The binder covers the exposed face of a small β-sheet, along with neighbouring loops and part of a helix, on a bacterial HicA family toxin from a type II toxin-antitoxin system. The surface mixes nonpolar patches with histidines and positively charged side chains.

Target sequence: MSQIAKLLEKLKRKPTPSDIPFSDVDRLLRAYGFVQRQPAGGSSHFTYTHPELTDFILTIARHGGKVKKGYVRKTVEAIERVRELYGGDLE

The starting design, a helical minibinder of 88 residues: MKLDEIFQKLAKIYAENFELSIRVIRNKLEILEDKEERKKYGAVYLLAANVFASHALYYSKNDKQEKKVSELFEVYEELLEKYDEENQ

Predicted structure:
């Protein structure tokens, strides 16, 4: 199992983990093909899009270098949507 | 091109709907006493608000507008945390 697959599995655990490092969420999203748009004005809110997900925009807030569990859940949901398009896990 | 102008119009509309959604959520959470009703309507309204905010943030070409939406997002996050704590 790849490091990316282990990280996704960690975030899918119940109860949903909190205080996950933002760098981990960002790395996971990038591994699944998401592209970050830099926020203006020093905002803590980052948006992500995916070339295969039309009209889908994911917002992830960074607080003290961490991501709250609500956004961890949203990250998993977004990645699962991409996985359904490709029919599997990244290797 | 005119596509940029259209997207800026859409971002403004999304931002206005995000602000409206926050007011609706706050009112519903204060009025509804039934836990199942609060859970049902909170889930729908919080989802809709997130969609409006995310689109407003992404399509914004104006730092002032983006900052305004980001500030409203802090209120949204407080409502989301309160909702999650109350719906065990």
């Amino acid at each position: 199992m790849s490091q990316i697959a282990k990280l996704l599995e960690k975030l899918k655990r119940k109860p949903t983990p909190s205080d996950i490092p933002f760098s981990d969420v960002d790395r996971l999203l990038r591994a699944y093909g998401f592209v970050q748009r830099q926020p203006a004005g020093g905002s803590s809110h980052f948006t992500y899009t995916h070339p295969e997900l039309t009209d889908f925009i994911l917002t992830i807030a960074r607080h003290g270098g961490k991501v709250k569990k609500g956004y961890v859940r949203k990250t998993v949901e977004a990645i699962e949507r991409v996985r359904e398009l490709y029919g599997g896990d990244l290797e | 091109m005119k596509l940029d102008e259209i997207f800026q119009k859409l971002a403004k509309i999304y931002a206005e709907n995000f602000e409206l959604s926050i007011r609706v959520i706050r009112n519903k959470l204060e009025i509804l006493e039934d836990k199942e009703e609060r859970k049902k309507y909170g889930a729908v309204y919080l989802l809709a608000a997130n969609v409006f905010a995310s689109h407003a943030l992404y399509y914004s070409k104006n730092d002032k507008q983006e900052k305004k939406v980001s500030e409203l997002f802090e209120v949204y996050e407080e409502l989301l945390e309160k909702y999650d704590e109350e719906n065990q």

At the outset, the binder's third helix lies across the target's R37, T47, I57 and T59, while its fourth runs past H45, Y71 and K68. All structures and changes in binding described here come from computation, not experiment. Each trial edits the binder and is compared with the template, the best design so far.

## Trial 1: position 54

What does S to Y at position 54 do?

Prediction: The edit is deleterious. The binder's S54, in the third helix, rests against the target's I57 and hydrogen bonds to T59. The tyrosine variant cannot be placed confidently on the target, perhaps because the ring needs more room than this site offers.

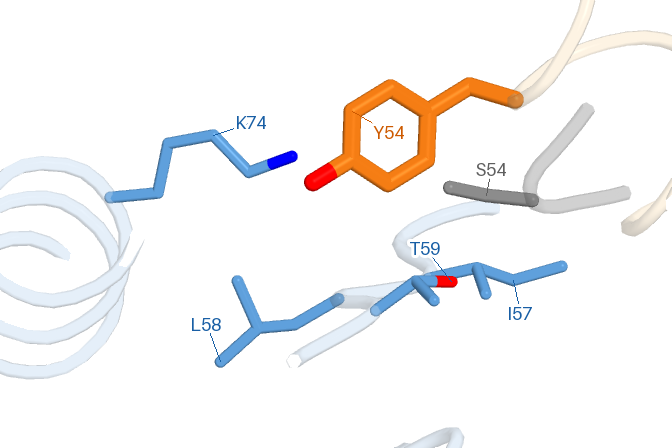
S to Y at position 54 near the target's I57, L58, T59 and K74, with the old side chain gray, the new one orange and target residues blue. In every panel, a dashed line is a polar contact in that particular model; the description keeps to bonds found in a majority of the models.

## Trial 2: positions 74 and 81

How do E to L at position 74 and E to M at position 81 fare together?

Prediction: The pair is neutral, and the template stays. In the binder's fourth helix, E74 only grazes the target's S44, H45 and H63, while E81 forms a salt bridge with its K68. Methionine cannot keep that bridge, so it may be dispensable, although the variant's position is uncertain.

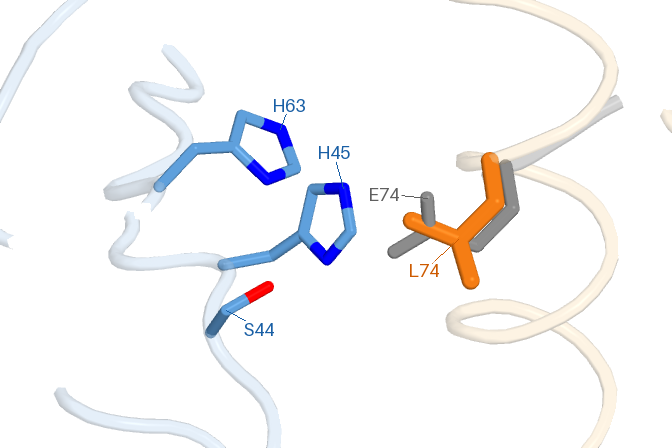
E to L at position 74, beside the target's S44, H45 and H63.

## Trial 3: positions 60 and 81

What follows from S to V at position 60 with E to D at position 81?

Prediction: This variant is inferior by the score. The backbone of the binder's S60, in a loop, hydrogen bonds to the target's R37, and branched valine might reshape that loop. Aspartate keeps the charge facing the target's K68 but shortens its reach. No reliable complex emerges to tell these effects apart.

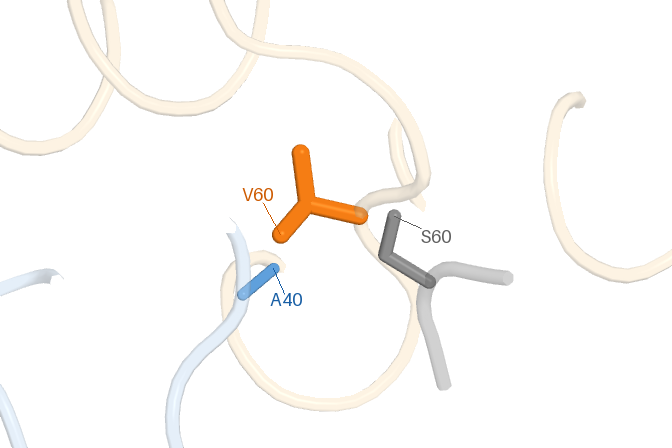
S to V at position 60, near the target's A40.

## Trial 4: positions 57 and 59

What happens with L to E at position 57 and Y to P at position 59?

Prediction: The combination is deleterious. The binder's L57 leans on the target's T47 and bonds to R37 through its backbone, whereas Y59 hardly reaches the target's I57. Glutamate puts charge into a packing site and proline tends to break helices, so either could explain why the binder finds no clear placement.

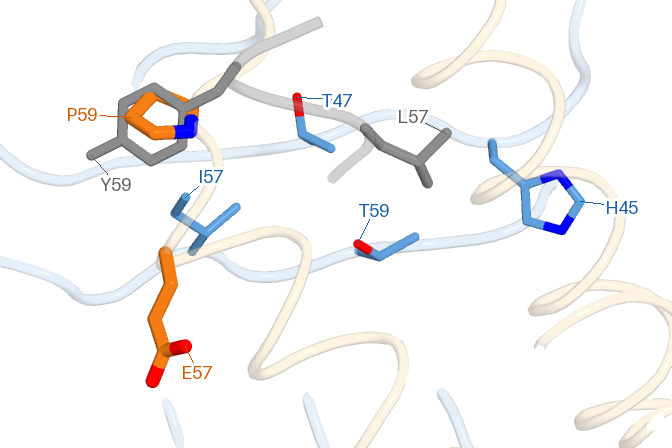
L to E at position 57 and Y to P at position 59, overlaid on the template's pose by the target's H45, T47, I57 and T59.

## Trial 5: positions 54 and 60

How does the design respond to S to H at position 54 and S to E at position 60?

Prediction: It is inferior by the score. The binder's two serines hydrogen bond to the target's T59 and, through the backbone, R37. Histidine can also hydrogen bond but is much bulkier, and glutamate charges the loop. With the new arrangement unresolved, neither can be singled out.

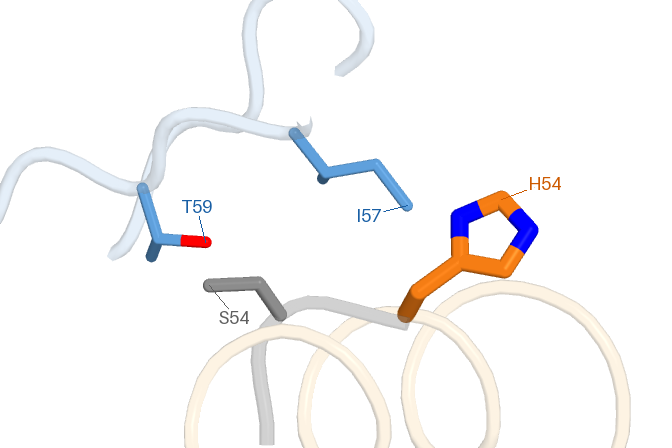
S to H at position 54, against the target's I57 and T59.

## Trial 6: positions 63 and 81

What comes of D to M at position 63 plus E to T at position 81?

Prediction: Together they are deleterious, and the modelled pose is doubtful. The binder's D63 just brushes the target's A40, and threonine cannot replace E81's salt bridge to the target's K68. Since trial 2 tolerates losing that charge, other causes are plausible, including threonine's weak preference for helices.

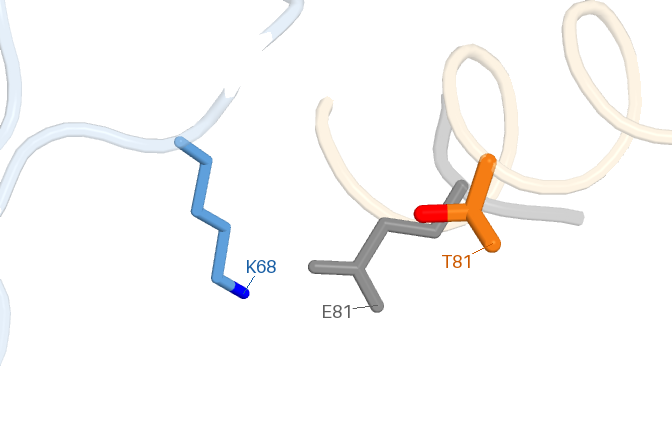
E to T at position 81, overlaid on the template's pose near the target's K68.

## Trial 7: positions 54 and 58

Where do S to N at position 54 and Y to D at position 58 lead?

Prediction: They give a design that is inferior by the score. The binder's Y58 spreads across the target's R37, T49 and I57, a surface that aspartate is too small to cover. Asparagine also enlarges the serine beside the target's T59. Both could matter, but there is no dependable pose to inspect.

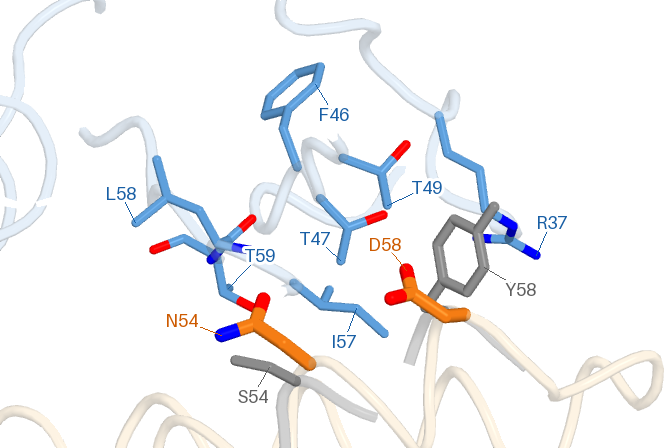
Y to D at position 58 and S to N at position 54, overlaid on the template's pose by the target's R37, T47, T49, I57 and T59.

## Trial 8: positions 59 and 77

What is the effect of Y to L at position 59 and E to R at position 77?

Prediction: The effect is deleterious. The binder's Y59 is peripheral, but its E77 hydrogen bonds to the target's H45, H63 and Y71. Arginine swaps an acceptor for a long, positive donor near the target's K68. That seems the likelier problem, though the edits are not separated and the placement is uncertain.

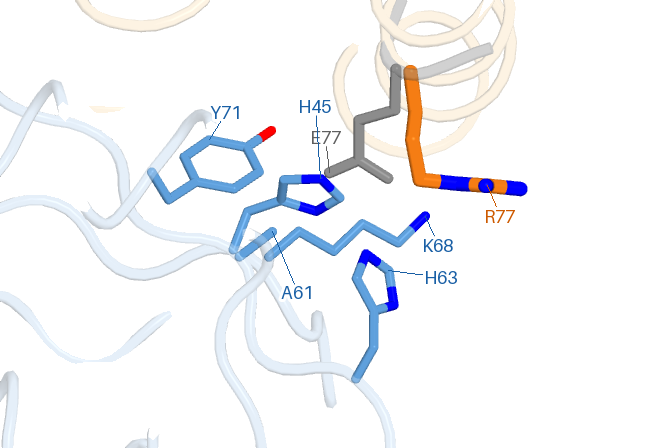
E to R at position 77, overlaid on the template's pose among the target's H45, H63, K68 and Y71.

## Trial 9: position 54

How does S to L at position 54 compare?

Prediction: Leucine is inferior by the score. It might seem suited to the target's nonpolar I57, but it cannot hydrogen bond to T59, and no convincing complex forms in the model. Every replacement tried here is larger than serine, which suggests a tight, polar site.

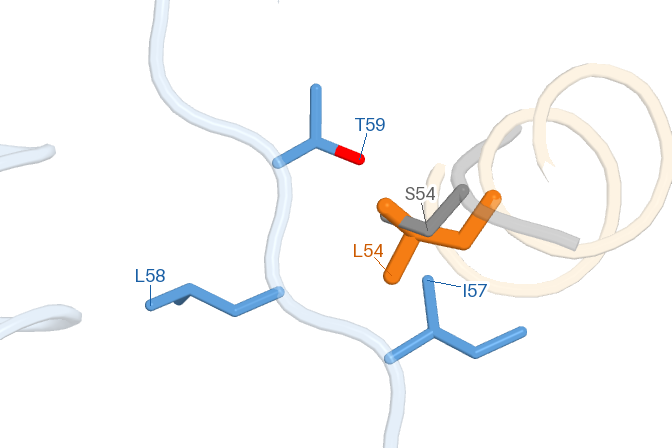
S to L at position 54, by the target's I57, L58 and T59.

## Trial 10: position 50

What does N to D at position 50 change?

Prediction: The edit is beneficial and enters the template. The binder's N50, in the third helix, has no lasting contact, whereas aspartate forms a salt bridge with the target's K74. The two side chains are similar in size, so the charge probably accounts for the gain. Elsewhere, the binder's Y58 picks up the target's T47, and S70 loses its hydrogen bond to the target's S43.

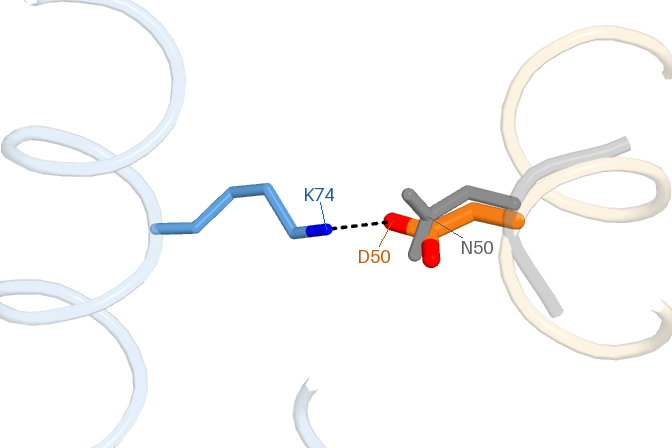
N to D at position 50, facing the target's K74.

## Trial 11: positions 55 and 77

What results from H to D at position 55 with E to L at position 77?

Prediction: The pair is strongly deleterious, leaving no trustworthy pose. In this template, the binder's H55 lies against the target's I57, and E77 bonds to the target's K68 and Y71. Leucine can make neither polar bond, and aspartate is a poor partner for isoleucine, so both sites may suffer.

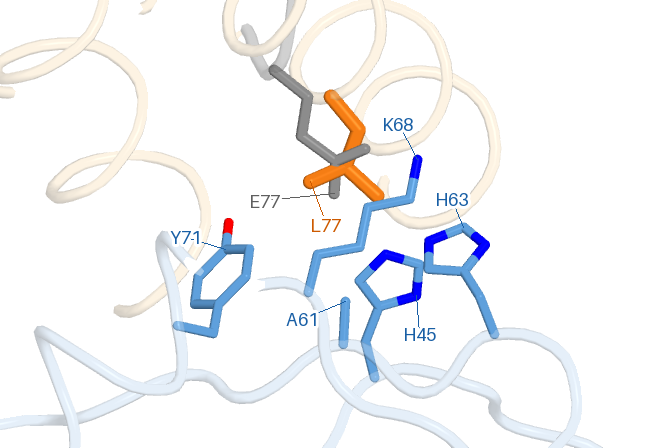
E to L at position 77, among the target's H45, H63, K68 and Y71.

## Trial 12: positions 23 and 70

How do R to K at position 23 and S to E at position 70 perform?

Prediction: The variant is far superior by the score, and both edits carry forward. Position 23, in the second helix, stays clear of the target. S70 only skims the target's S43 and H45, but the longer glutamate packs against S43 and hydrogen bonds to it, making it the likelier contributor.

The binder's D50 and Y76 also gain contacts with the target's K74, and E86 pairs with the target's K14, while S60 releases R37.

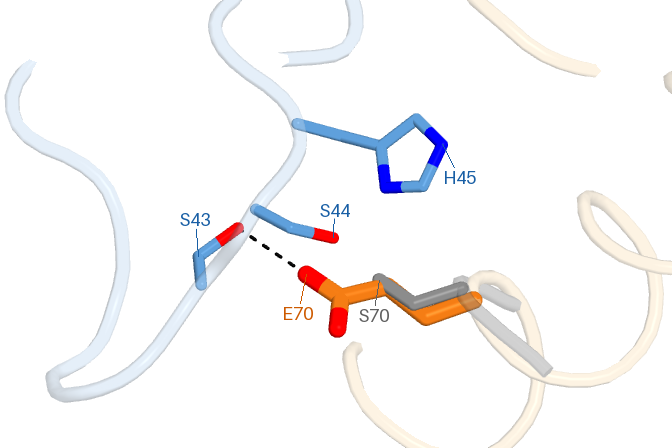
S to E at position 70, beside the target's S43, S44 and H45.

## Trial 13: positions 44 and 66

What about V to I at position 44 and E to R at position 66?

Prediction: These edits are deleterious. Position 44 makes no regular target contact either way, and arginine, like glutamate, only grazes the target's A40. The binder's D50 stops packing against the target's K74, and E86 loses the target's K14 and T16. The local contacts do not explain these distant losses.

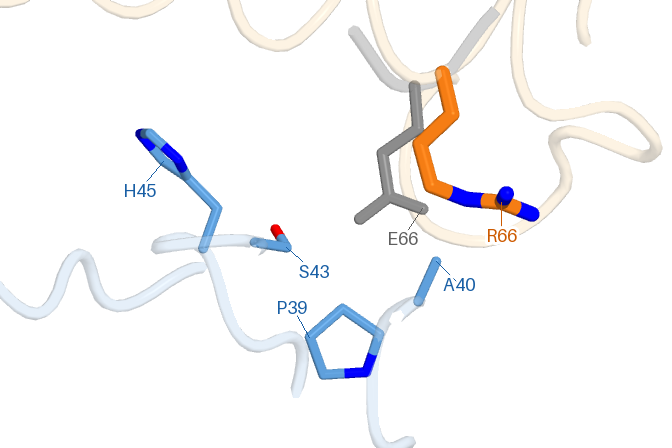
E to R at position 66, near the target's P39, A40, S43 and H45.

## Trial 14: positions 70 and 86

What do E to Q at position 70 and E to L at position 86 bring?

Prediction: The result is far inferior by the score, with an unsettled pose. The binder's E86 forms salt bridges with the target's K14, K69 and R73 and hydrogen bonds to T16, none of which leucine can do. Glutamine could still bond to the target's S43, but lacks charge. Removing two acids opposite a basic surface is a plausible cause.

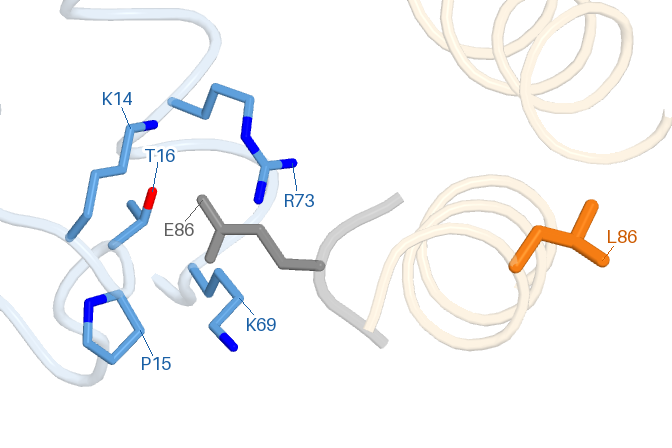
E to L at position 86, overlaid on the template's pose by the target's K14, T16, K69 and R73.

## Trial 15: position 66

How does E to Y at position 66 turn out?

Prediction: Tyrosine is deleterious. It goes beyond glutamate's faint contact, covering the target's A40 and S43 and bonding to the backbone of H45, while the binder's S60 and E70 gain hydrogen bonds too. However, D50 and E86 suffer the same losses as in trial 13. A closer fit at one spot may unsettle the rest.

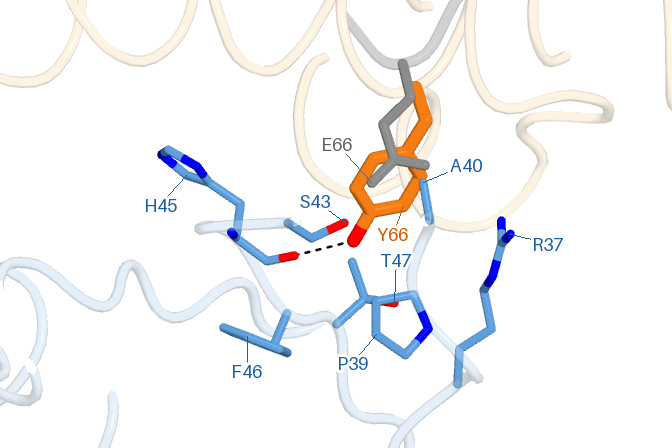
E to Y at position 66, with the target's R37, A40, S43 and H45.

## Trial 16: positions 66 and 68

What happens when E to R at position 66 accompanies K to I at position 68?

Prediction: The combination is strongly beneficial and becomes the template. Arginine now settles against the target's A40, while the binder's position 68 stays off the interface. The first helix gains contacts: D4 pairs with the target's R81, and Q8 packs against F56 and bonds to the backbone of I57. The binder's H55, Y76 and E86 lose polar bonds.

Arginine also appears in trial 13, so it does not guarantee a gain. Isoleucine may alter how the binder's helices sit together, but it is never tested alone.

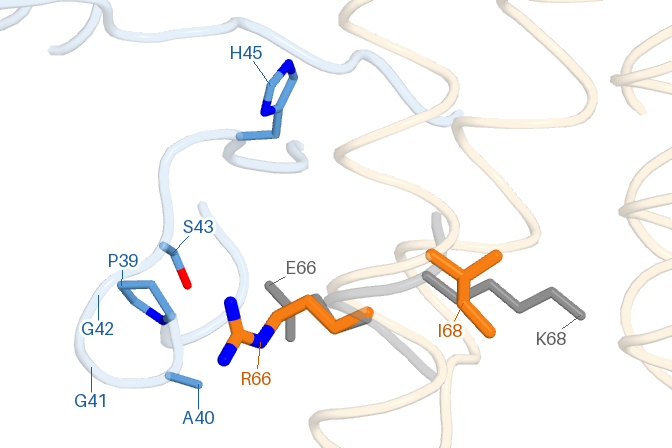
E to R at position 66 and K to I at position 68, with the target's P39, A40, S43 and H45.

## Trial 17: positions 8 and 10

What follows Q to G at position 8 and L to I at position 10?

Prediction: The design is far inferior by the score. Glycine loses Q8's hold on the target's F56 and I57, while position 10 touches the target in neither form. The binder's D4, K9 and K12 also let go of the target's R81 and D55, although Y76 regains K74. The first helix seems to disengage, perhaps also because glycine makes helices less stable.

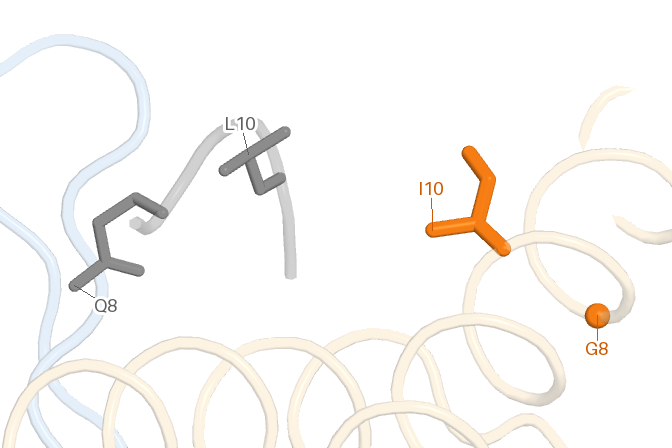
Q to G at position 8 and L to I at position 10, with the old binder overlaid on the new pose and no target residue near enough to draw.

## Trial 18: position 84

What does D to E at position 84 do?

Prediction: The edit is neutral and is not kept. Both acids form a salt bridge with the target's R73, whose flexible side chain presumably accommodates either length.

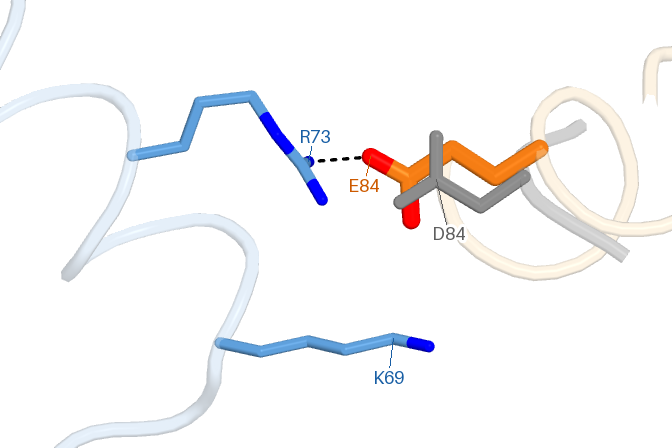
D to E at position 84, near the target's K69 and R73.

## What the target wants

The best design comes from trial 16 and carries the edits of trials 10, 12 and 16. It is far superior to the start by the score, and its interface is modelled with confidence.

Final sequence: MKLDEIFQKLAKIYAENFELSIKVIRNKLEILEDKEERKKYGAVYLLAADVFASHALYYSKNDKQRKIVEELFEVYEELLEKYDEENQ

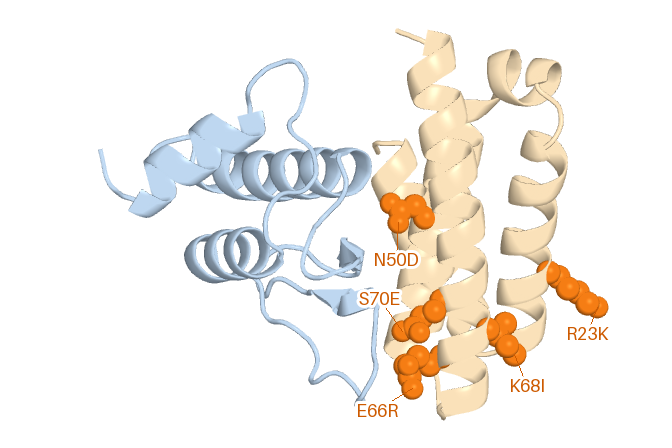
The final complex, with the target pale blue, the binder pale orange and side chains that differ from the start as orange spheres.

At the centre, the predictions favor a small polar side chain at binder position 54, against the target's I57 and T59. Around it, the binder's H55, L57, Y58 and F73 supply rings and nonpolar surface to cover the sheet.

Toward the edges, they favor acids: D50 for the target's K74, E70 near its S43 and H45, E77 for its H45, H63 and Y71, and either acid at position 84 for its R73. In the first helix, the binder's D4 and E5 meet the target's R81, K9 and K12 meet its D55, and Q8 reaches its F56 and I57. The binder's R66 is favored in company with I68.

The predictions argue against bulk at position 54 and tyrosine at position 66. Less certainly, because these edits come in pairs, they also discourage proline or glycine in the contacting helices, acids at positions 55, 57 and 58, and removing the negative charge at positions 70, 77 and 86.